One arginine gives this site its character: a positively charged side chain held out on a loop, beside helices that offer the target's apolar and polar surfaces. The target is a bacterial DUF4180 domain-containing protein, and the binder is a small helical protein. Everything below, structures and outcomes alike, was computed; no assay was run, and whether any of these designs binds is unknown.

Target sequence: MEIKIIENNSIKTAILTSNECLITNLNEALDLISNAYYQGAEKLIIKKENLIPGFFDLKTGFAGDVLQKCSNYRMKLAIIGDFSKYKSNALKAFIVECNRGNQIYFVDSEQSAKEKLR

Starting binder sequence: SSEEKIAEARALLDEMRAVADSSDPDADERIEALWQRVMSILSSAEDIDDEELARLVVRAVRIVSEYRRRQ

In silico complex, binder last:
Amino acid sequence: MEIKIIENNSIKTAILTSNECLITNLNEALDLISNAYYQGAEKLIIKKENLIPGFFDLKTGFAGDVLQKCSNYRMKLAIIGDFSKYKSNALKAFIVECNRGNQIYFVDSEQSAKEKLR
Amino acid sequence: SSEEKIAEARALLDEMRAVADSSDPDADERIEALWQRVMSILSSAEDIDDEELARLVVRAVRIVSEYRRRQ
Repeated sequence: MEIKIIENNSIKTAILTSNECLITNLNEALDLISNAYYQGAEKLIIKKENLIPGFFDLKTGFAGDVLQKCSNYRMKLAIIGDFSKYKSNALKAFIVECNRGNQIYFVDSEQSAKEKLR
Repeated sequence: SSEEKIAEARALLDEMRAVADSSDPDADERIEALWQRVMSILSSAEDIDDEELARLVVRAVRIVSEYRRRQ
């Protein structure tokens, strides 16, 4: 996986540069989180298209497991995409609560990701 | 049954909240284990409705968020 590291005020942010669906299960998510962590990053930015669609079906448990792994690594994750078209009330509530929290953020641009992760 | 699984998930979330509010030096590990059990139950609950799933997942997220904010 190609990760770009940026640094501001001695804090490193890892950015996944691919547009491909690279994260299809928890092990692949953990590999990315671990790789970013190993490079000293405290923040990780990915795109919605990097995630298999099943991530956005809460019954799979995938999104919740990724949130918990980010929590364990003290890693904050931002996911860039359009989340306005989902119909599931559970998914909408999960996104709202995550955005109010401090582990995973669902945002509409790289700039918003950087601002949310500050 | 889905009702039994939902009750089990609620009990695990109660325990997760208690651990999160404690001074247990193993809280990180215990919360992770409880989280995994909750998510496993929710993924196996075939007939859970969307509103109940929302409540359980939001509660799980809130527990972890509040726990980490205190760190």

The arginine is the target's R74. In the starting model, D28 on the binder's helix 2 formed a salt bridge with it, while the binder's R68, on helix 3, brought a like charge close by. Elsewhere helix 3 supplied much of the contact. Its V57, V58 and V61 lay along the target's L58, L67, A93 and F94, and its R62 paired with the target's E97. On helix 2, the binder's W35 covered the target's G64, L67 and Q68. Each candidate below carried one or two replacements and was compared with the reference, the best design up to that point.

### Candidate 1: position 69

R69->L was evaluated for its effect on binding to the target, and the predicted call was strongly unfavorable. The reference was kept. R69 sits near the end of the binder's helix 3, where it lightly touched the target's R100, G101 and N102. L69 kept only a slight touch on N102. A greasy side chain probably suits this polar edge poorly, though such faint contacts do not fully explain so large a loss.

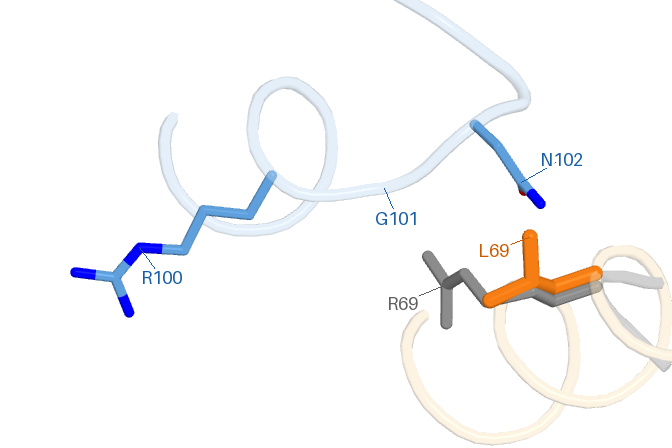
Close-up of R69->L, with the old side chain in gray, the new one in orange and the target's R100, G101 and N102 in blue. Dashes in these pictures mark polar contacts in a single prediction; the description keeps to bonds found in a majority of the models.

### Candidate 2: positions 28 and 68

Note: D28->P with R68->E was expected to weaken the complex with the target severely, so the reference stayed. D28 had held its salt bridge with the target's R74; R68 had hydrogen-bonded to S71 and N72 and rested against S71 and Q103. With both replaced, the model no longer settled on a reliable placement. Proline cannot supply the charge that D28 offered R74, which may have contributed, but the two effects cannot be separated.

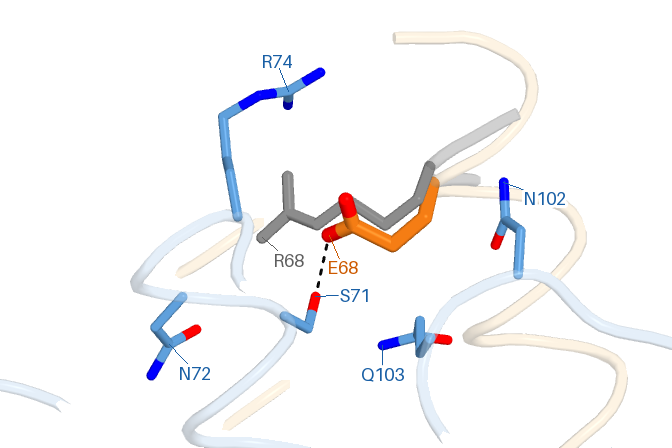
Close-up of R68->E, with the target's S71, N72, R74, N102 and Q103.

### Candidate 3: position 16

Evaluated: M16->K. This binder was predicted to bind more strongly than the reference, and it became the new reference. M16, on helix 1, had no steady contact with the target. K16 formed a hydrogen bond to the target's Q68, a likely reason for the gain, since a polar side chain suits a polar partner. Nearby, the binder's W35 lost its hydrogen bond to the backbone of G64 and its contact with L67, while M39 came to rest on G61.

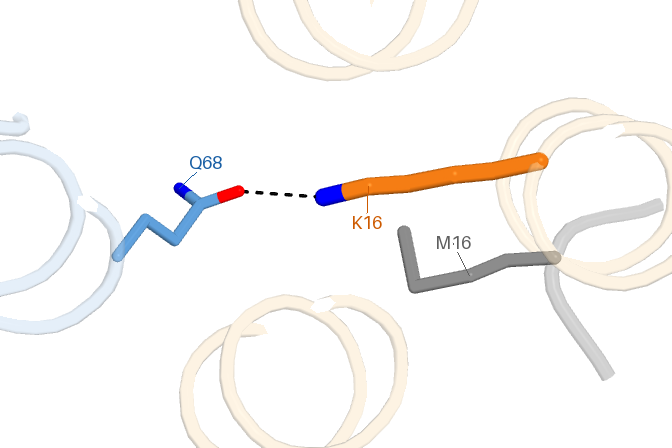
Close-up of M16->K beside the target's Q68.

### Candidate 4: position 65

The way the model sees it, S65->Y was a gain for binding, and the replacement was carried forward. S65, on helix 3, had no steady contact at this stage. Y65 spread over the target's S71, R74 and Q103. The likely benefit is its broad aromatic surface, which can sit favorably against a positive charge such as R74's. The binder's R55 also gained contact with E97, and the backbone of V61 a hydrogen bond to S71.

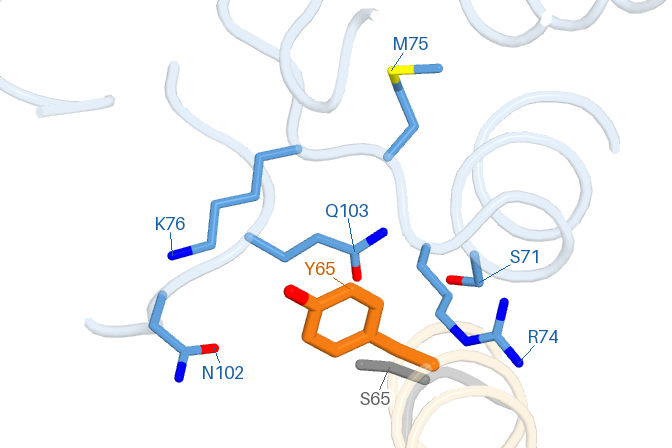
Close-up of S65->Y, with the target's S71, R74, M75, K76, N102 and Q103.

### Candidate 5: position 62

With R62->N, the predicted hold of the binder on the target loosened, and the reference was unchanged. R62, on helix 3, had reached the backbone of the target's E97 with a hydrogen bond. N62 formed one to Q103 instead. The exchange kept a polar contact but gave up a positive charge next to an acidic residue, which may be why it cost binding.

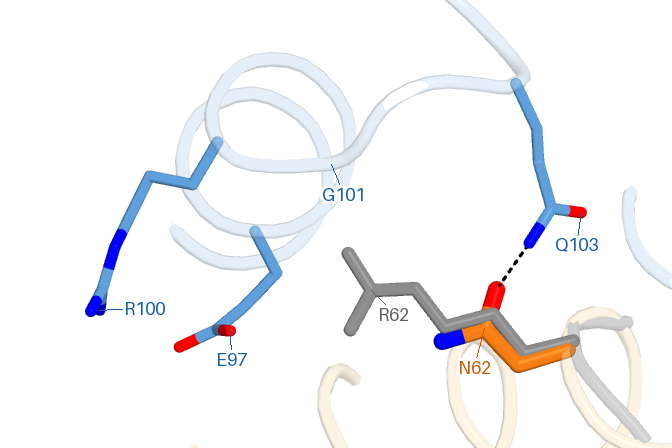
Close-up of R62->N, with the target's E97, R100, G101 and Q103.

### Candidate 6: positions 54 and 62

Tried: A54->Q with R62->F. Binding to the target dropped sharply, per model, and the reference remained in place. A54, on helix 3, had nestled against the target's A93 and F94, while R62 held the backbone of E97. With both replaced, no dependable placement emerged. Glutamine is much larger than alanine and may not have fitted between the helices. Phenylalanine also removed the charge at position 62, so the blame cannot be assigned to either one.

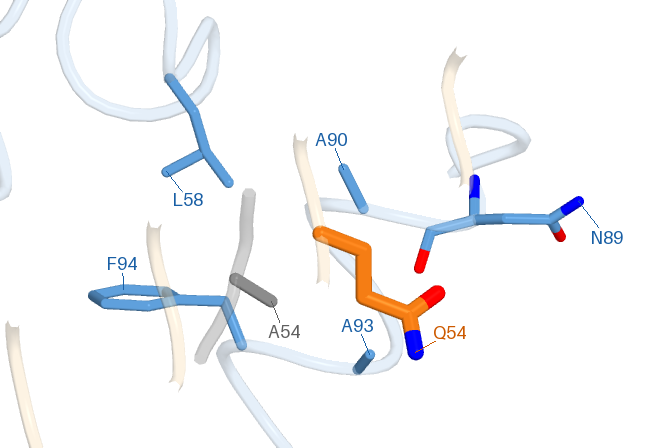
Close-up of A54->Q, with the target's L58, N89, A90, A93 and F94.

### Candidate 7: position 46

E46->D was evaluated for its effect on binding to the target, and the predicted call was neutral. The reference was not replaced. E46 lies in the loop before helix 3 and had no steady contact; D46 came only marginally near the target's K59. The replacement preserved the negative charge, consistent with so little change. The binder's R55 lost its contact with E97, at no evident cost.

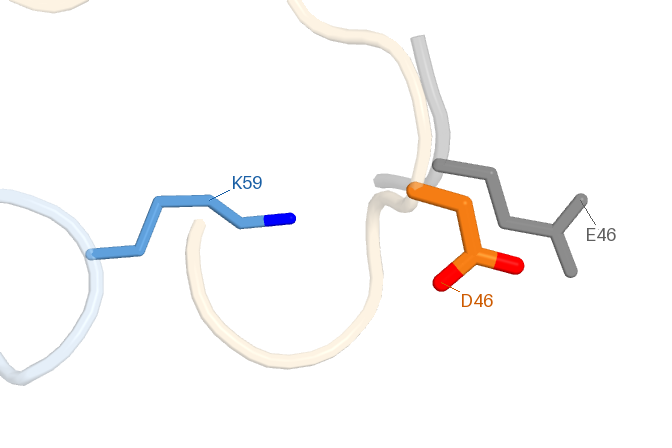
Close-up of E46->D near the target's K59.

### Candidate 8: position 55

Note: R55->G was expected to weaken the complex with the target greatly, and the reference stood. R55, on helix 3, had lain against the target's E97; G55 touched nothing steadily, and the whole binder shifted. E32 gained a salt bridge with the target's K69 and a hydrogen bond to N72, but D50, L53 and A54 lost contacts with A90, L58 and A93. Losing the E97 contact had been harmless in the previous candidate, so glycine's tendency to loosen a helix is the likelier cause.

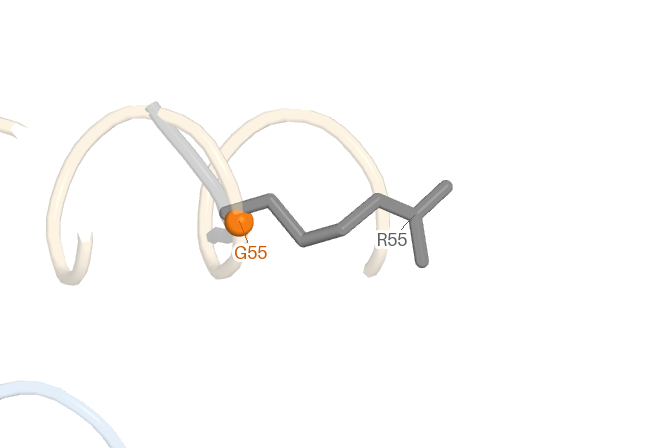
Close-up of R55->G, with the old binder laid onto the new pose and no target residue close enough to be drawn.

### Candidate 9: position 68

Evaluated: R68->A. This binder was predicted to bind about as strongly as the reference, which was retained. R68, near the end of helix 3, had hydrogen-bonded to the target's N72 through its side chain. A68 lost that bond but still rested against N72, and its backbone kept a hydrogen bond to R74. The surviving contacts may explain why the long side chain seemed dispensable.

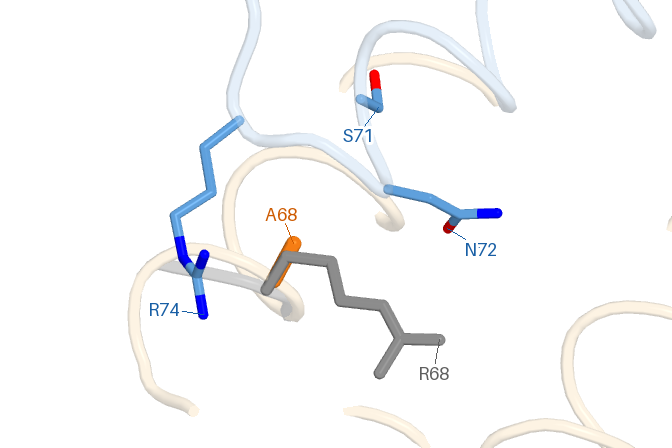
Close-up of R68->A, with the target's S71, N72 and R74.

### Candidate 10: position 35

The way the model sees it, W35->Y was a loss for binding, and the reference held. W35, on helix 2, had covered the target's G64 and Q68 and hydrogen-bonded to D65. Y35 kept these contacts and added hydrogen bonds to the backbone of G64 and D65, so its own contacts do not explain the result. The losses were nearby: K16 let go of Q68, and M39 left K59 and G61. Tyrosine's smaller aromatic surface may also have counted against it.

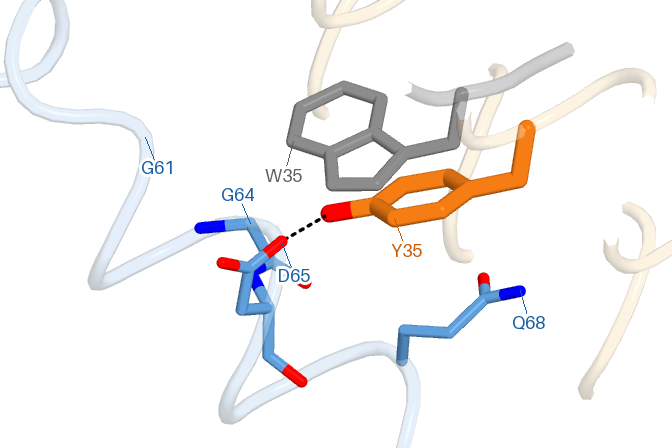
Close-up of W35->Y, with the target's G61, G64, D65 and Q68.

### Candidate 11: position 35 again

With W35->R, the predicted hold of the binder on the target was essentially unchanged, and the reference was kept. R35 gave up tryptophan's contact with the target's G64 but stayed against Q68 and formed a salt bridge with D65. That attraction plausibly offset the lost aromatic surface, even with the like charge of K69 close by. Around it, E32 paired with K69, and M39 moved from K59 to G64 and D65.

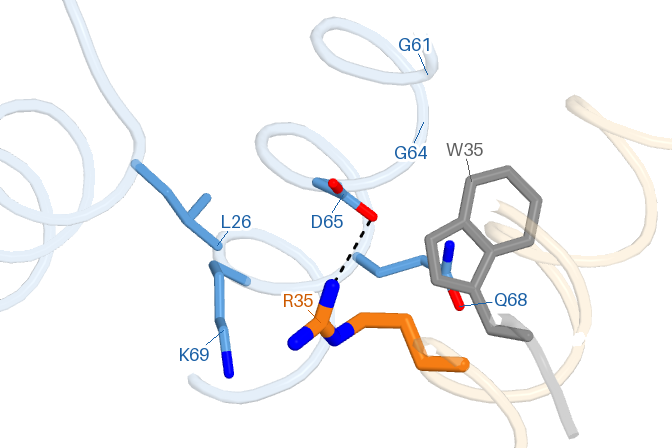
Close-up of W35->R, with the target's L26, G61, G64, D65, Q68 and K69.

### Candidate 12: positions 54 and 61

Tried: A54->F with V61->N. Binding to the target dropped steeply, per model, and the reference went on unaltered. F54 still met the target's A93 and F94 and added E97. N61 stayed against L67 and hydrogen-bonded to S71 and Q103. These contacts look adequate on paper and do not account for the loss. The bulk of F54 may have strained the fit, but V61->N changed at the same time, so neither can be singled out.

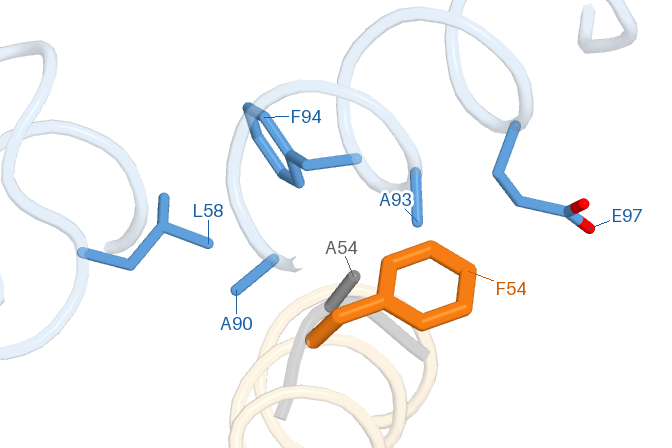
Close-up of A54->F, with the target's L58, A90, A93, F94 and E97.

### Candidate 13: position 64

V64->I was evaluated for its effect on binding to the target, and the predicted call was strongly unfavorable. The reference did not change. V64, on helix 3, had touched the target's Q68, S71 and N72; I64 kept only Q68. The added bulk probably disturbed a close fit, since contacts were also lost around it: K16 with Q68, L53 with L58, and the backbone of V61 with S71.

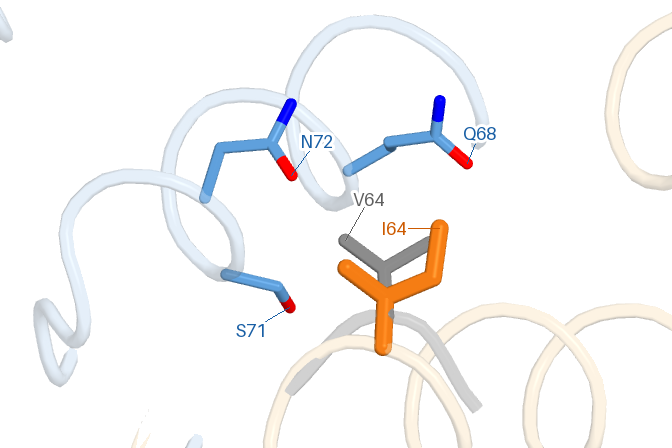
Close-up of V64->I, with the target's Q68, S71 and N72.

### Candidate 14: position 54

Note: A54->Y was expected to weaken the complex with the target badly, leaving the reference as it was. Here the position changed alone. Y54 left the target's A93 and F94 for L58, A90 and L91, and the binder's V57 lost F94. R62 regained a salt bridge with E97, yet this did not rescue the candidate. The simplest reading is that a large side chain does not fit where alanine did.

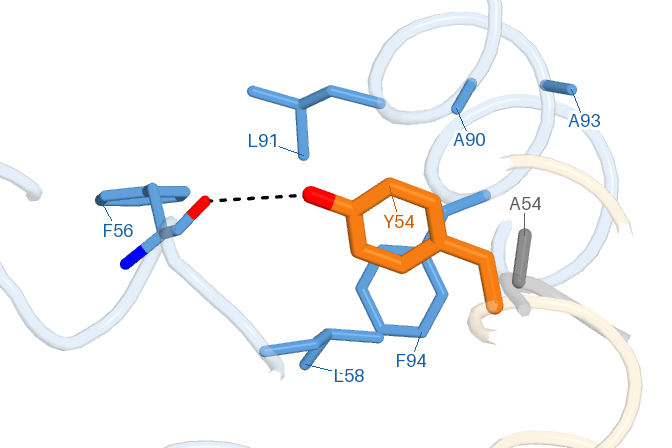
Close-up of A54->Y, with the target's F56, L58, A90, L91, A93 and F94.

### Candidate 15: positions 39 and 64

Evaluated: M39->R with V64->T. This binder was predicted to bind more strongly than the reference, and both replacements were carried forward. M39, on helix 2, had rested on the target's K59 and G61. R39 formed a salt bridge with D65 and a hydrogen bond to the backbone of T60, while still touching G61. T64 hydrogen-bonded to Q68 and kept its contact with S71. Opposite charges meeting at D65 offer a plausible reason, but the gain belongs to the pair.

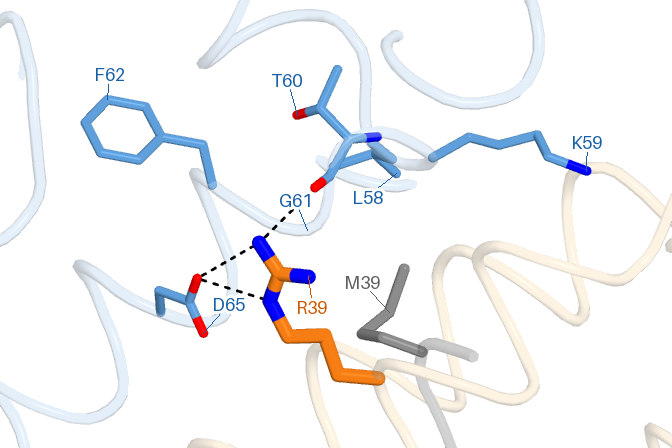
Close-up of M39->R, with the target's L58, K59, T60, G61, F62 and D65.

### Candidate 16: position 57

The way the model sees it, V57->I was a non-event for binding, and the reference stayed. V57, on helix 3, had lain against the target's F94. I57 kept that contact and added L58, while the binder's L53 gave L58 up. Swapping one apolar side chain for a slightly larger one seems to have been tolerated here.

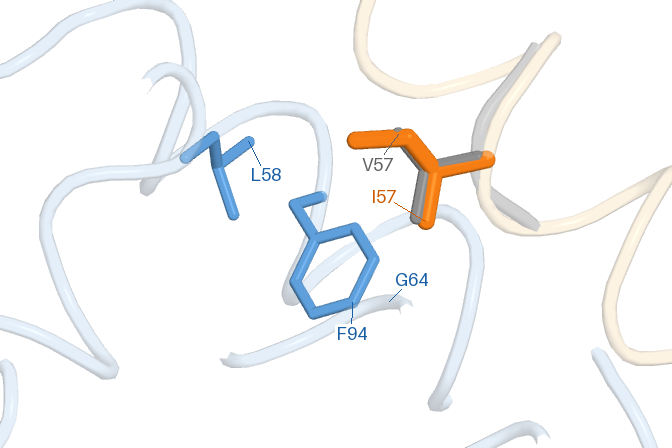
Close-up of V57->I, with the target's L58, G64 and F94.

### Candidate 17: position 65

With Y65->E, the predicted hold of the binder on the target loosened, and the reference was retained. Y65 had covered the target's S71, R74, K76 and Q103; E65 only grazed S71 and Q103. Despite its negative charge, it made no steady contact with R74 or K76. The lost aromatic surface is the likely reason.

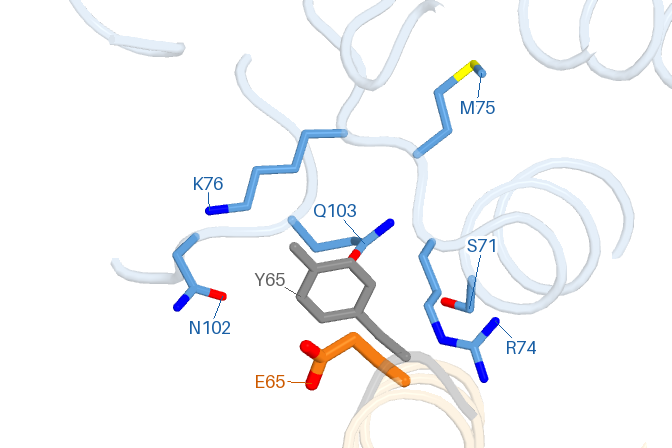
Close-up of Y65->E, with the target's S71, R74, M75, K76, N102 and Q103.

### Candidate 18: position 45

Tried: A45->K. Binding to the target held steady, per model, and the reference was not displaced. A45, in the loop before helix 3, had formed a backbone hydrogen bond to the target's K59. K45 lost it and found no steady contact in its place, which suggests that this bond contributed little.

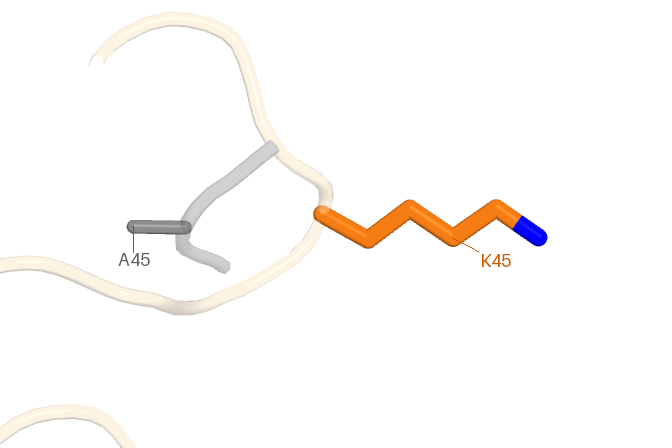
Close-up of A45->K, with the old binder laid onto the new pose and no target residue close enough to be drawn.

### The best design and what the target wants

The best design overall was the candidate that introduced R39 and T64, which also carried K16 and Y65. It was predicted to bind far better than the starting design.

Best binder sequence: SSEEKIAEARALLDEKRAVADSSDPDADERIEALWQRVRSILSSAEDIDDEELARLVVRAVRITYEYRRRQ

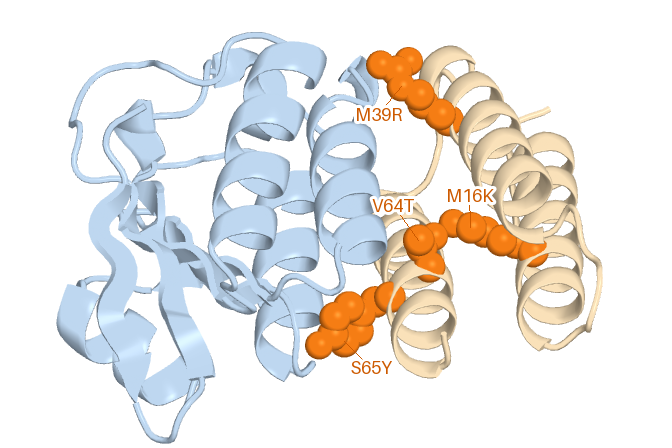
The whole complex, with the target in pale blue, the binder in pale orange and the side chains that differ from the start as orange spheres.

The predictions favor a binder that meets this target with distinct chemistry in each region. Around the target's R74, S71 and Q103, position 65 wants a broad aromatic side chain: tyrosine improved on serine, and glutamate was worse than tyrosine. Facing the target's Q68, a lysine at position 16 was favored over methionine. Near D65, arginine at position 39 looks useful, though it was tested only together with T64. At position 35, tryptophan and arginine came out about equal, and tyrosine worse.

Along the target's A93 and F94, position 54 appears to need something small. Tyrosine alone was very costly, and the glutamine and phenylalanine candidates, each paired with another replacement, also failed badly in the model. Position 57 accepted either valine or isoleucine. Position 64 did not accept isoleucine, while threonine was compatible with a gain made alongside R39.

Arginine is best kept at positions 62 and 69, and glycine avoided at position 55. Positions 45, 46 and 68 tolerated the single replacements tried there, so they appear to offer more freedom. The proline at position 28 and the glutamate at position 68 were tried only together, and their separate effects remain open.